A helical minibinder on a VOC family protein, residue by residue

The target was a VOC family protein from Pseudomonadota, a member of the vicinal oxygen chelate superfamily, which includes many metal-dependent enzymes. The chain used here may be a single domain of the full protein.

Target sequence: MSKLDLATSGKPVTYVYVTDVDRGLAFYRDTLGLSVVEGSADPYGCFLDLPGGLLRLTKMGDHQPSPHPVLGFEVADIAGTVAGLRGRGVTMDMFEGFGQDADGVATMPDGMKLAFFKDADGNALTLSQPA

The binder was a 94-residue helical minibinder.

Starting design: SRETRIAYELFIFVFLSLVERKEKAESEEEAELVREAIKELMEVLKLYIINDPKKLRRILEEAKEIFEGSNIDDEEDRKRALREVLEVFRRNRN

Here is the predicted structure of the unmutated complex.
Amino acid sequence: MSKLDLATSGKPVTYVYVTDVDRGLAFYRDTLGLSVVEGSADPYGCFLDLPGGLLRLTKMGDHQPSPHPVLGFEVADIAGTVAGLRGRGVTMDMFEGFGQDADGVATMPDGMKLAFFKDADGNALTLSQPA
Amino acid sequence: SRETRIAYELFIFVFLSLVERKEKAESEEEAELVREAIKELMEVLKLYIINDPKKLRRILEEAKEIFEGSNIDDEEDRKRALREVLEVFRRNRN
Repeated sequence: MSKLDLATSGKPVTYVYVTDVDRGLAFYRDTLGLSVVEGSADPYGCFLDLPGGLLRLTKMGDHQPSPHPVLGFEVADIAGTVAGLRGRGVTMDMFEGFGQDADGVATMPDGMKLAFFKDADGNALTLSQPA
Repeated sequence: SRETRIAYELFIFVFLSLVERKEKAESEEEAELVREAIKELMEVLKLYIINDPKKLRRILEEAKEIFEGSNIDDEEDRKRALREVLEVFRRNRN
């Protein structure tokens, strides 16, 4: 059976909800460095480019963030990424009992590395570095 | 491995569920249950992530189901779920 086109050529769209689009853009465009898709702005948000997909930033005035991640990035150098984020004013989440270093990176028993942070609305984001 | 990746996603879910429950804890008894559950979670991760990620997956699926089946707004149900999850972790410490 041939694969569906979404599995071979579909471009994923990740939806992220924020209470204020300008504040969301300050984080996703200006802090994270994502590019806004030219001409994509509408009264409720816009699209930004992601590696391999799109981020739809959508206004939802009563949005309540979940503690569970809405977006994750697998990165080659998590220590470098965290240093960059902290240098741009991002506070990394620190959890008691998780075994994080002073910068917020936890190293798992097999060498996998994890870190967590939030956007301006409290949406949870993750970084991972495979072992 | 695929099993290792699945186990880590379940671990992240269960761990962040415990972080949420720590924030909602209303008594020292409940706060201690959460601290113990986090400690035991880290021990099961240590025992199985390298040696038997399929078993770790099953352990964490059970913990996830317990949390999903509980009412997080009810103190007694939060404590019941924590005790059940602790039992899952403790019986698998071998």

The starting design laid its first two helices across a largely hydrophobic patch of the target. From helix 1, Phe11, Ile12, Phe15, Leu16 and Val19 covered the target's Phe95, Phe98, Leu114 and Phe116, while Phe13 lay on His68. Tyr8 contacted Met108 and Met112 and hydrogen-bonded to Asp110, and Lys22 formed a salt bridge with Glu96. From helix 2, Ile38 and Met42 met Gly97 and Phe98, and Leu45, Lys46, Ile49 and Ile50 covered Pro109 and Asp110. Both the structures and the verdicts below were calculated by computer; no variant was tested in the laboratory. Each variant was built on the working design, meaning the best one so far.

The p.Phe13Leu + p.Leu16Gln variant showed much reduced predicted binding to the target, so the starting design remained the working design. Leu13 still touched the target's His68, but Gln16 kept only Phe116 of the four residues Leu16 had covered, losing His68, Pro69 and Phe95. A polar side chain probably suits this greasy surface poorly, though the two replacements were not separated.

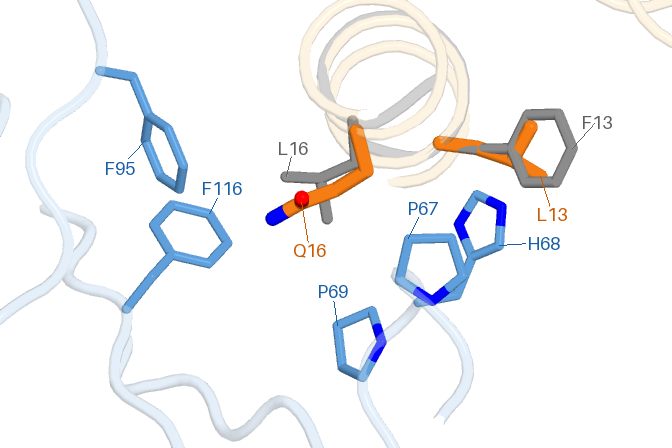
Close-up of p.Phe13Leu and p.Leu16Gln near the target's His68, Pro69, Phe95 and Phe116, with the old side chains gray, the new ones orange and the target's residues blue. Only one of the repeated predictions is pictured each time, with dashes for its possible hydrogen bonds; the text follows the consensus of the predictions, so the two can differ.

Against the target, the p.Val19Ala + p.Lys22Leu variant was predicted to perform better than the working design, and it took over that role. Ala19 still rested on the target's Phe95. Leu22 gave up the salt bridge of Lys22 but stayed against Glu96, while the binder's Arg35, on helix 2, formed a new salt bridge with that same glutamate. Glu96 thus kept a positively charged partner, which may be why losing the lysine did no harm.

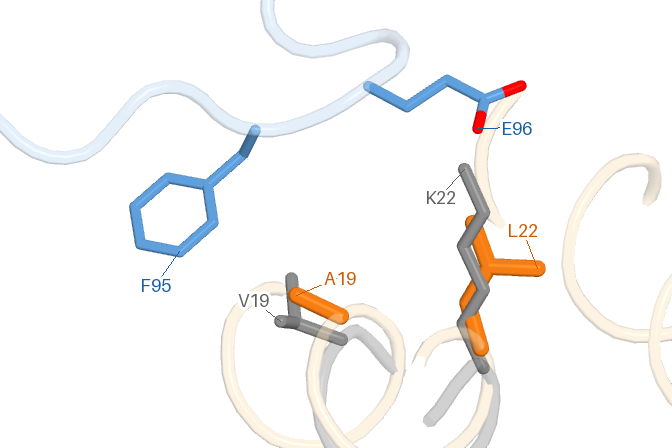
Close-up of p.Val19Ala and p.Lys22Leu beside the target's Phe95 and Glu96.

The binder bearing p.Leu16Phe + p.Ile50Lys underperformed the working design by a wide margin in the predictions, and was set aside. Phe16 kept every contact of Leu16, and Lys50 stayed on the target's Asp110 but lost Pro109. The larger change was next door: Ile12 left Leu114 and Phe116 for Pro69. Phenylalanine is bulkier than leucine and may have disturbed its neighbor, although the lysine could also have contributed.

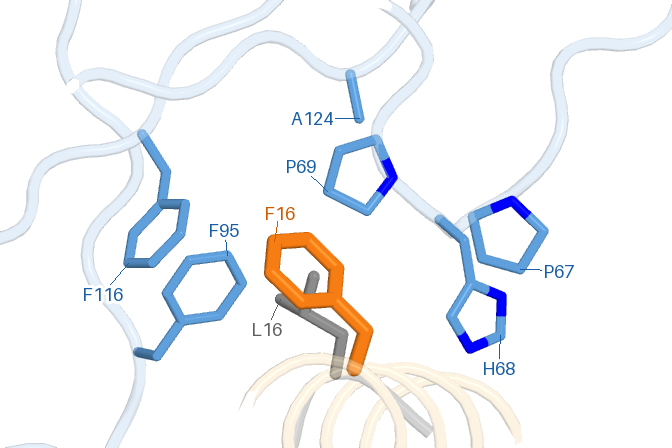
Close-up of p.Leu16Phe among the target's His68, Pro69, Phe95 and Phe116.

In the p.Ile12Met + p.Phe13Ile variant, predicted recognition of the target was poorer than in the working design, which stayed in place. Met12 exchanged the target's Leu114 for Phe98 while holding Phe116, and Ile13 had only a marginal contact with His68, where Phe13 had lain firmly. Losing the aromatic ring over His68 is a plausible cause, but the methionine may share the blame.

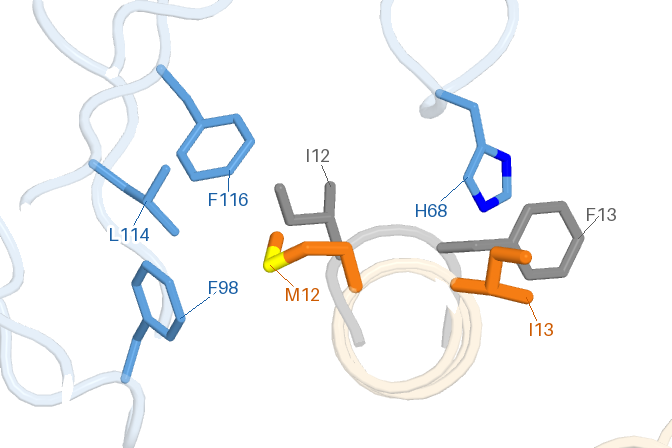
Close-up of p.Ile12Met and p.Phe13Ile near the target's His68, Phe98, Leu114 and Phe116.

The p.Ala37Val variant showed essentially unchanged predicted binding to the target, and the working design was kept. Residue 37 is on helix 2 and had no steady contact with the target either before or after. A small hydrophobic side chain had simply become a slightly larger one away from the interface, which fits the flat result.

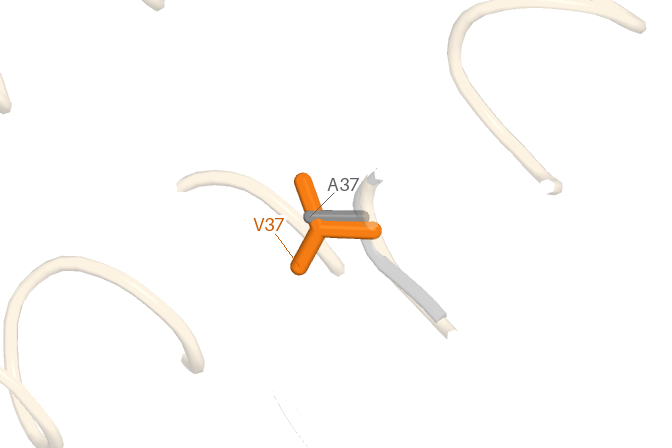
Close-up of p.Ala37Val, with no target residue near enough to be drawn.

Against the target, the p.Leu22Phe + p.Ile38Gln variant was predicted to perform worse than the working design, and was not carried forward. Both positions lost their footing: Phe22 no longer held the target's Glu96, and Gln38 no longer held Gly97. Phenylalanine may be too large for the first place and glutamine too polar for the second, but the pair cannot be split.

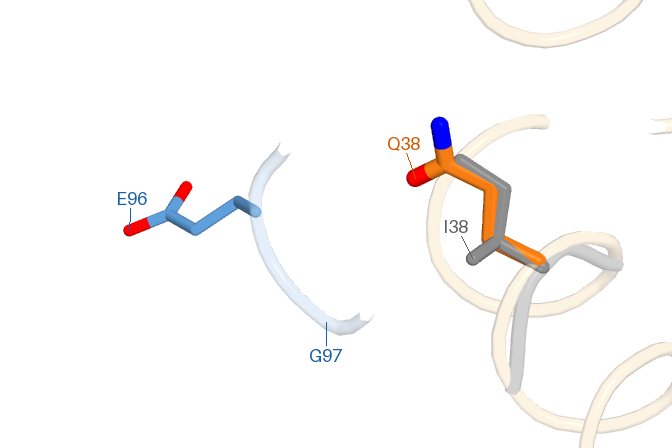
Close-up of p.Ile38Gln near the target's Glu96 and Gly97.

The binder bearing p.Leu16Val + p.Ile50Phe underperformed the working design in the predictions, and the latter stayed. Val16 touched the target's Pro67 and His68 but lost Pro69, Phe95 and Phe116; Phe50 kept Asp110 but not Pro109. The binder's Met42 also came away from Phe98. Valine is shorter than leucine and probably could not fill the same space, with the effect of Phe50 left open.

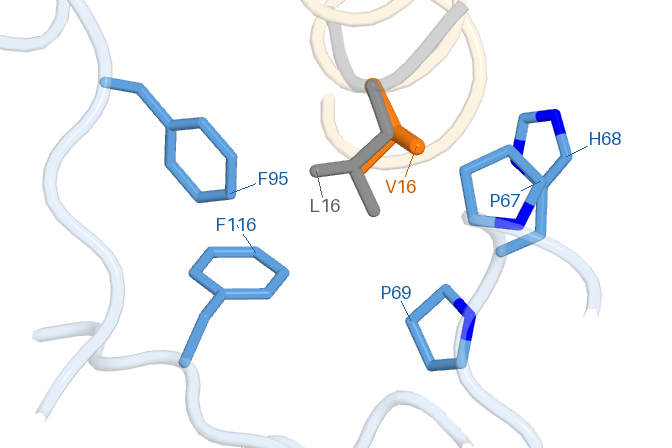
Close-up of p.Leu16Val near the target's Pro67, His68, Pro69, Phe95 and Phe116.

In the p.Phe13Met + p.Leu45Ala variant, predicted recognition of the target was far poorer than in the working design, which was retained. Residue 13 now met the target's His68 through a hydrogen bond from its backbone instead of through side-chain packing. On helix 2, Ala45 lost the contact Leu45 had made with Pro109. Hydrophobic cover probably shrank at both ends, and the two losses cannot be weighed separately.

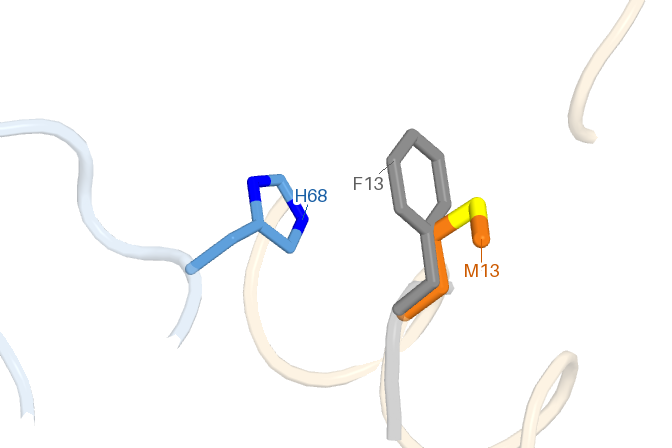
Close-up of p.Phe13Met beside the target's His68.

The p.Lys46Ala variant showed about the same predicted binding to the target, so the working design did not change. Lys46 had by then only a marginal contact with the target's Pro109, and Ala46 had the same. Phe11 picked up Met108, with no clear benefit. The lysine's charge had no partner on the target, which may be why it could be spared.

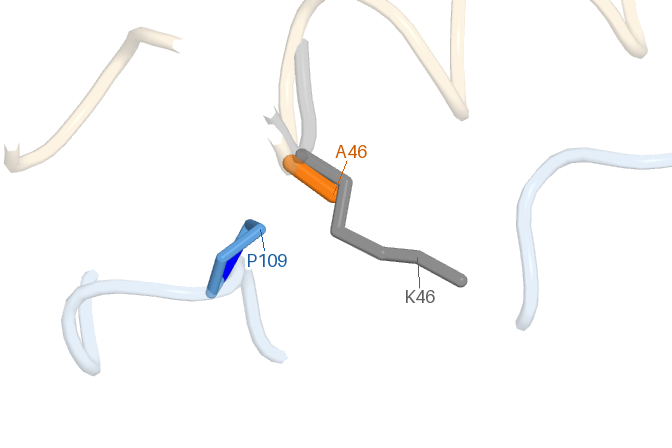
Close-up of p.Lys46Ala near the target's Pro109.

Against the target, the p.Ile6Glu variant was predicted to perform better than the working design, and it became the new one. Residue 6, near the start of helix 1, touched nothing steadily on the target before or after. The only listed gain was Phe11 on Met108, the same gain that had brought no improvement with p.Lys46Ala. The contacts therefore do not explain this result.

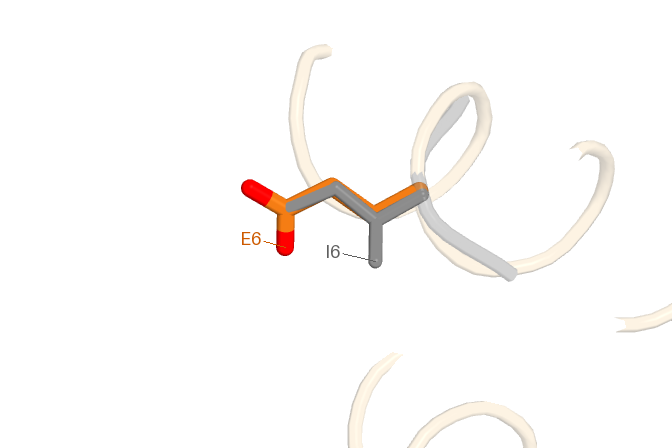
Close-up of p.Ile6Glu, with no target residue near enough to be drawn.

The binder bearing p.Ser70Ala performed much like the working design in the predictions, and the latter was kept. Residue 70 is in a loop beyond the two contacting helices, and neither serine nor alanine had a steady contact with the target. Removing one small hydroxyl group there made no visible difference to the interface.

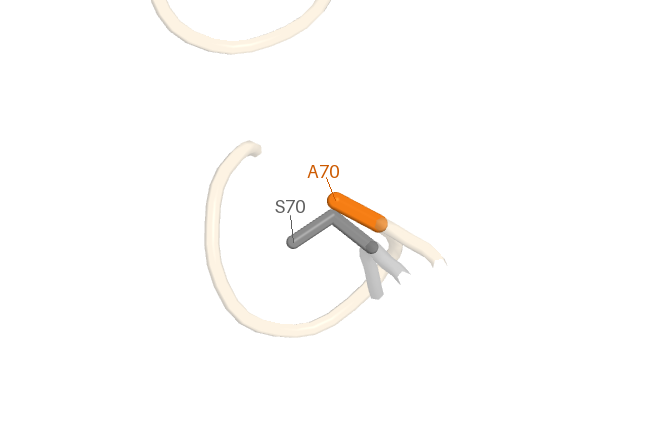
Close-up of p.Ser70Ala, with no target residue near enough to be drawn.

In the p.Ile50Thr variant, predicted recognition of the target was about equal to that of the working design, which remained. Thr50 made only a slight contact with the target's Asp110, where Ile50 had packed more fully. The neighboring Ile49 gained a contact with the same aspartate, which may have made up for the smaller side chain.

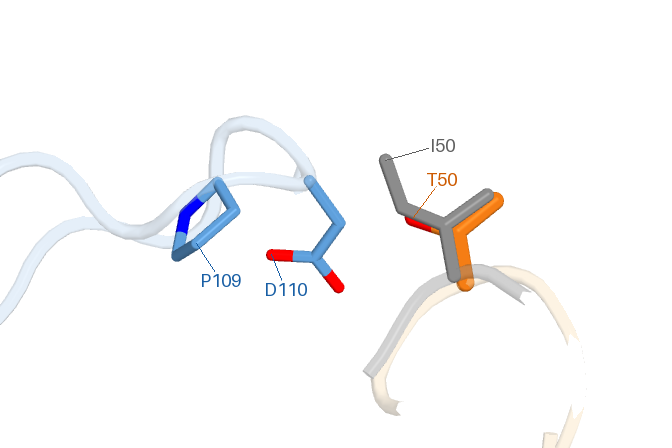
Close-up of p.Ile50Thr near the target's Pro109 and Asp110.

The p.Leu16Pro + p.Lys46Ala variant showed much reduced predicted binding to the target, leaving the working design in place. Pro16 touched only the target's Pro67, abandoning Pro69, Phe95 and Phe116, and nearby Phe11 and Ile12 lost Met108 and Leu114. New contacts, including a hydrogen bond from Ser17 to His68, did not compensate. Since p.Lys46Ala had been neutral alone, the proline is the likelier cause; proline generally disrupts helices.

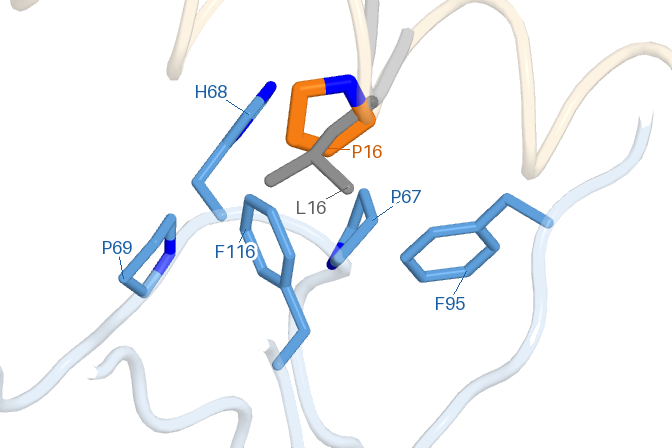
Close-up of p.Leu16Pro near the target's Pro67, His68, Pro69, Phe95 and Phe116.

Against the target, the p.Ile38Tyr + p.Ile49Val variant was predicted to perform worse than the working design, and it was dropped. Tyr38 left the target's Gly97 for a faint contact with Glu96, and Met42 lost Phe98. Val49 stayed on Pro109 as Ile49 had. The bulky tyrosine is the more likely source of trouble, though this pair alone does not prove it.

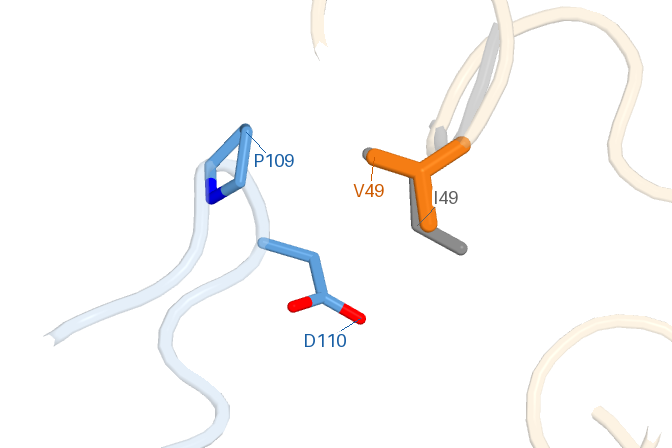
Close-up of p.Ile49Val near the target's Pro109 and Asp110.

The binder bearing p.Ala19Ser + p.Ile49Val performed about as well as the working design in the predictions, so nothing was carried forward. Ser19 had a weaker contact with the target's Phe95 than Ala19, while Val49 again held Pro109 and Ile50 joined it there. Both changes were small in size, which fits the flat result. It also suggests that p.Ile49Val was not what hurt the previous variant.

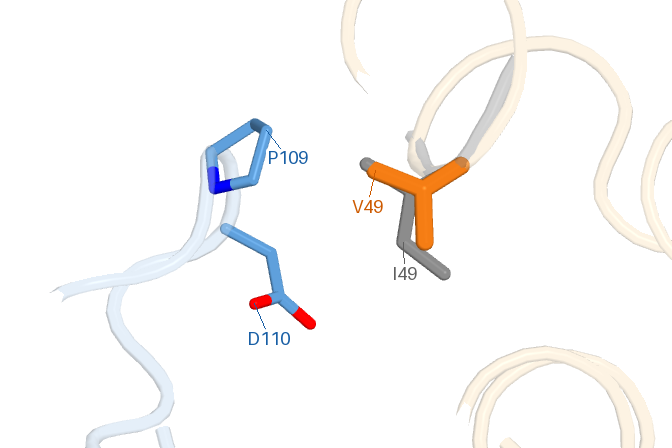
Close-up of p.Ile49Val near the target's Pro109 and Asp110.

In the p.Leu16Phe + p.Ile50Lys variant, tried again now that Glu6 was in place, predicted recognition of the target was poorer than in the working design, which was kept. Phe16 held the target's Pro69, Phe95 and Phe116 and added His68, yet Ile12 once more left Leu114 and Phe116 for Pro69. As before, the larger ring may have crowded its neighbor.

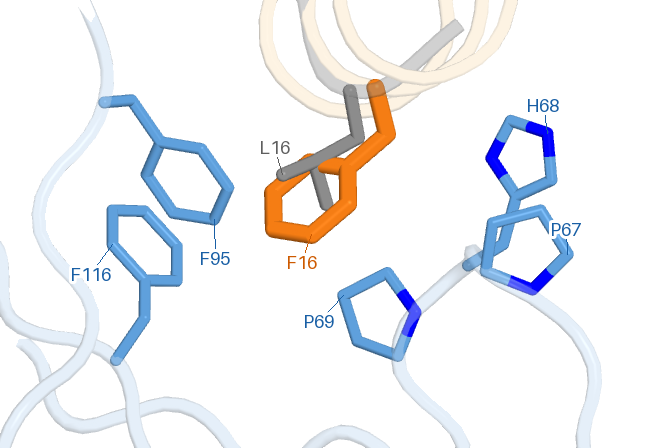
Close-up of p.Leu16Phe, in the later design, near the target's His68, Pro69, Phe95 and Phe116.

The p.Phe15Met + p.Lys46Ala variant showed improved predicted binding to the target and became the working design. Met15 kept the target's Phe95 and Phe98 and added Phe116. Phe11 moved from Phe98 to Leu114, while Ile38 gained Phe98 and Ile49 gained Asp110. Because p.Lys46Ala had been neutral alone, the methionine probably mattered more: it is hydrophobic like phenylalanine but lacks the bulky ring.

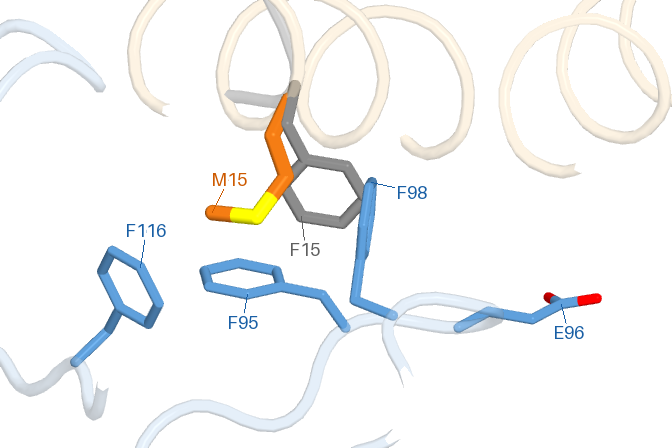
Close-up of p.Phe15Met near the target's Phe95, Phe98 and Phe116.

Against the target, the p.Met15Val + p.Ile38His variant was predicted to perform much worse than the working design, and was rejected. Val15 lost the target's Phe116, and His38 gave up Gly97 and Phe98 for a slight contact with Glu96. Phe11 returned to Phe98 and Arg35 packed against Glu96, without rescuing the result. A shorter side chain and a more polar one both reduced hydrophobic cover, and their shares are unknown.

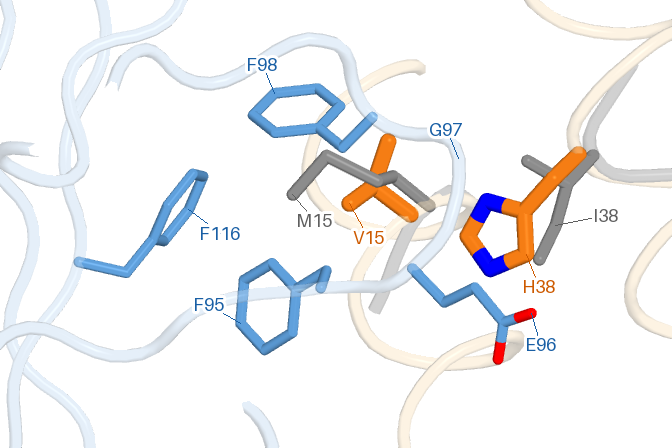
Close-up of p.Met15Val and p.Ile38His near the target's Phe95, Glu96, Gly97, Phe98 and Phe116.

The best design overall was therefore the one carrying p.Ile6Glu, p.Phe15Met, p.Val19Ala, p.Lys22Leu and p.Lys46Ala. It was predicted to bind far better than the starting design, in a confidently modelled pose.

Final design: SRETREAYELFIFVMLSLAERLEKAESEEEAELVREAIKELMEVLALYIINDPKKLRRILEEAKEIFEGSNIDDEEDRKRALREVLEVFRRNRN

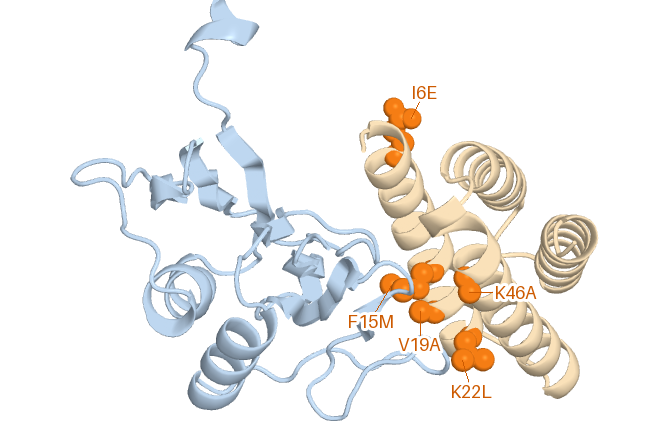
The whole final complex, with the target pale blue, the binder pale orange and the side chains that differ from the start shown as orange spheres.

Taken together, the predictions favor a binder that covers this target's hydrophobic patch closely with helix 1. Leucine was preferred at position 16, against His68, Pro69 and Phe95: glutamine, phenylalanine, valine and proline all did worse there, though always alongside a second replacement. Phenylalanine was preferred at position 13, against His68, with the same caution about leucine, isoleucine and methionine. Position 15 favored methionine, which reaches Phe95, Phe98 and Phe116. At position 19, facing Phe95, a small residue was enough.

On helix 2, position 38 favored isoleucine against Gly97 and Phe98; glutamine, tyrosine and histidine each appeared in poorer variants. Leu45, Ile49 and Ile50 cover Pro109 and Asp110, where valine at 49 and threonine at 50 seemed tolerable. Glu96 is best offered a positive charge, which Arg35 supplies, while Tyr8 keeps its hydrogen bond to Asp110. The things to avoid are polar or poorly sized side chains at the center of the patch, and proline within helix 1. The benefit of Glu6 is a reminder that a residue off the interface can also matter in the predictions, for reasons the contacts do not reveal.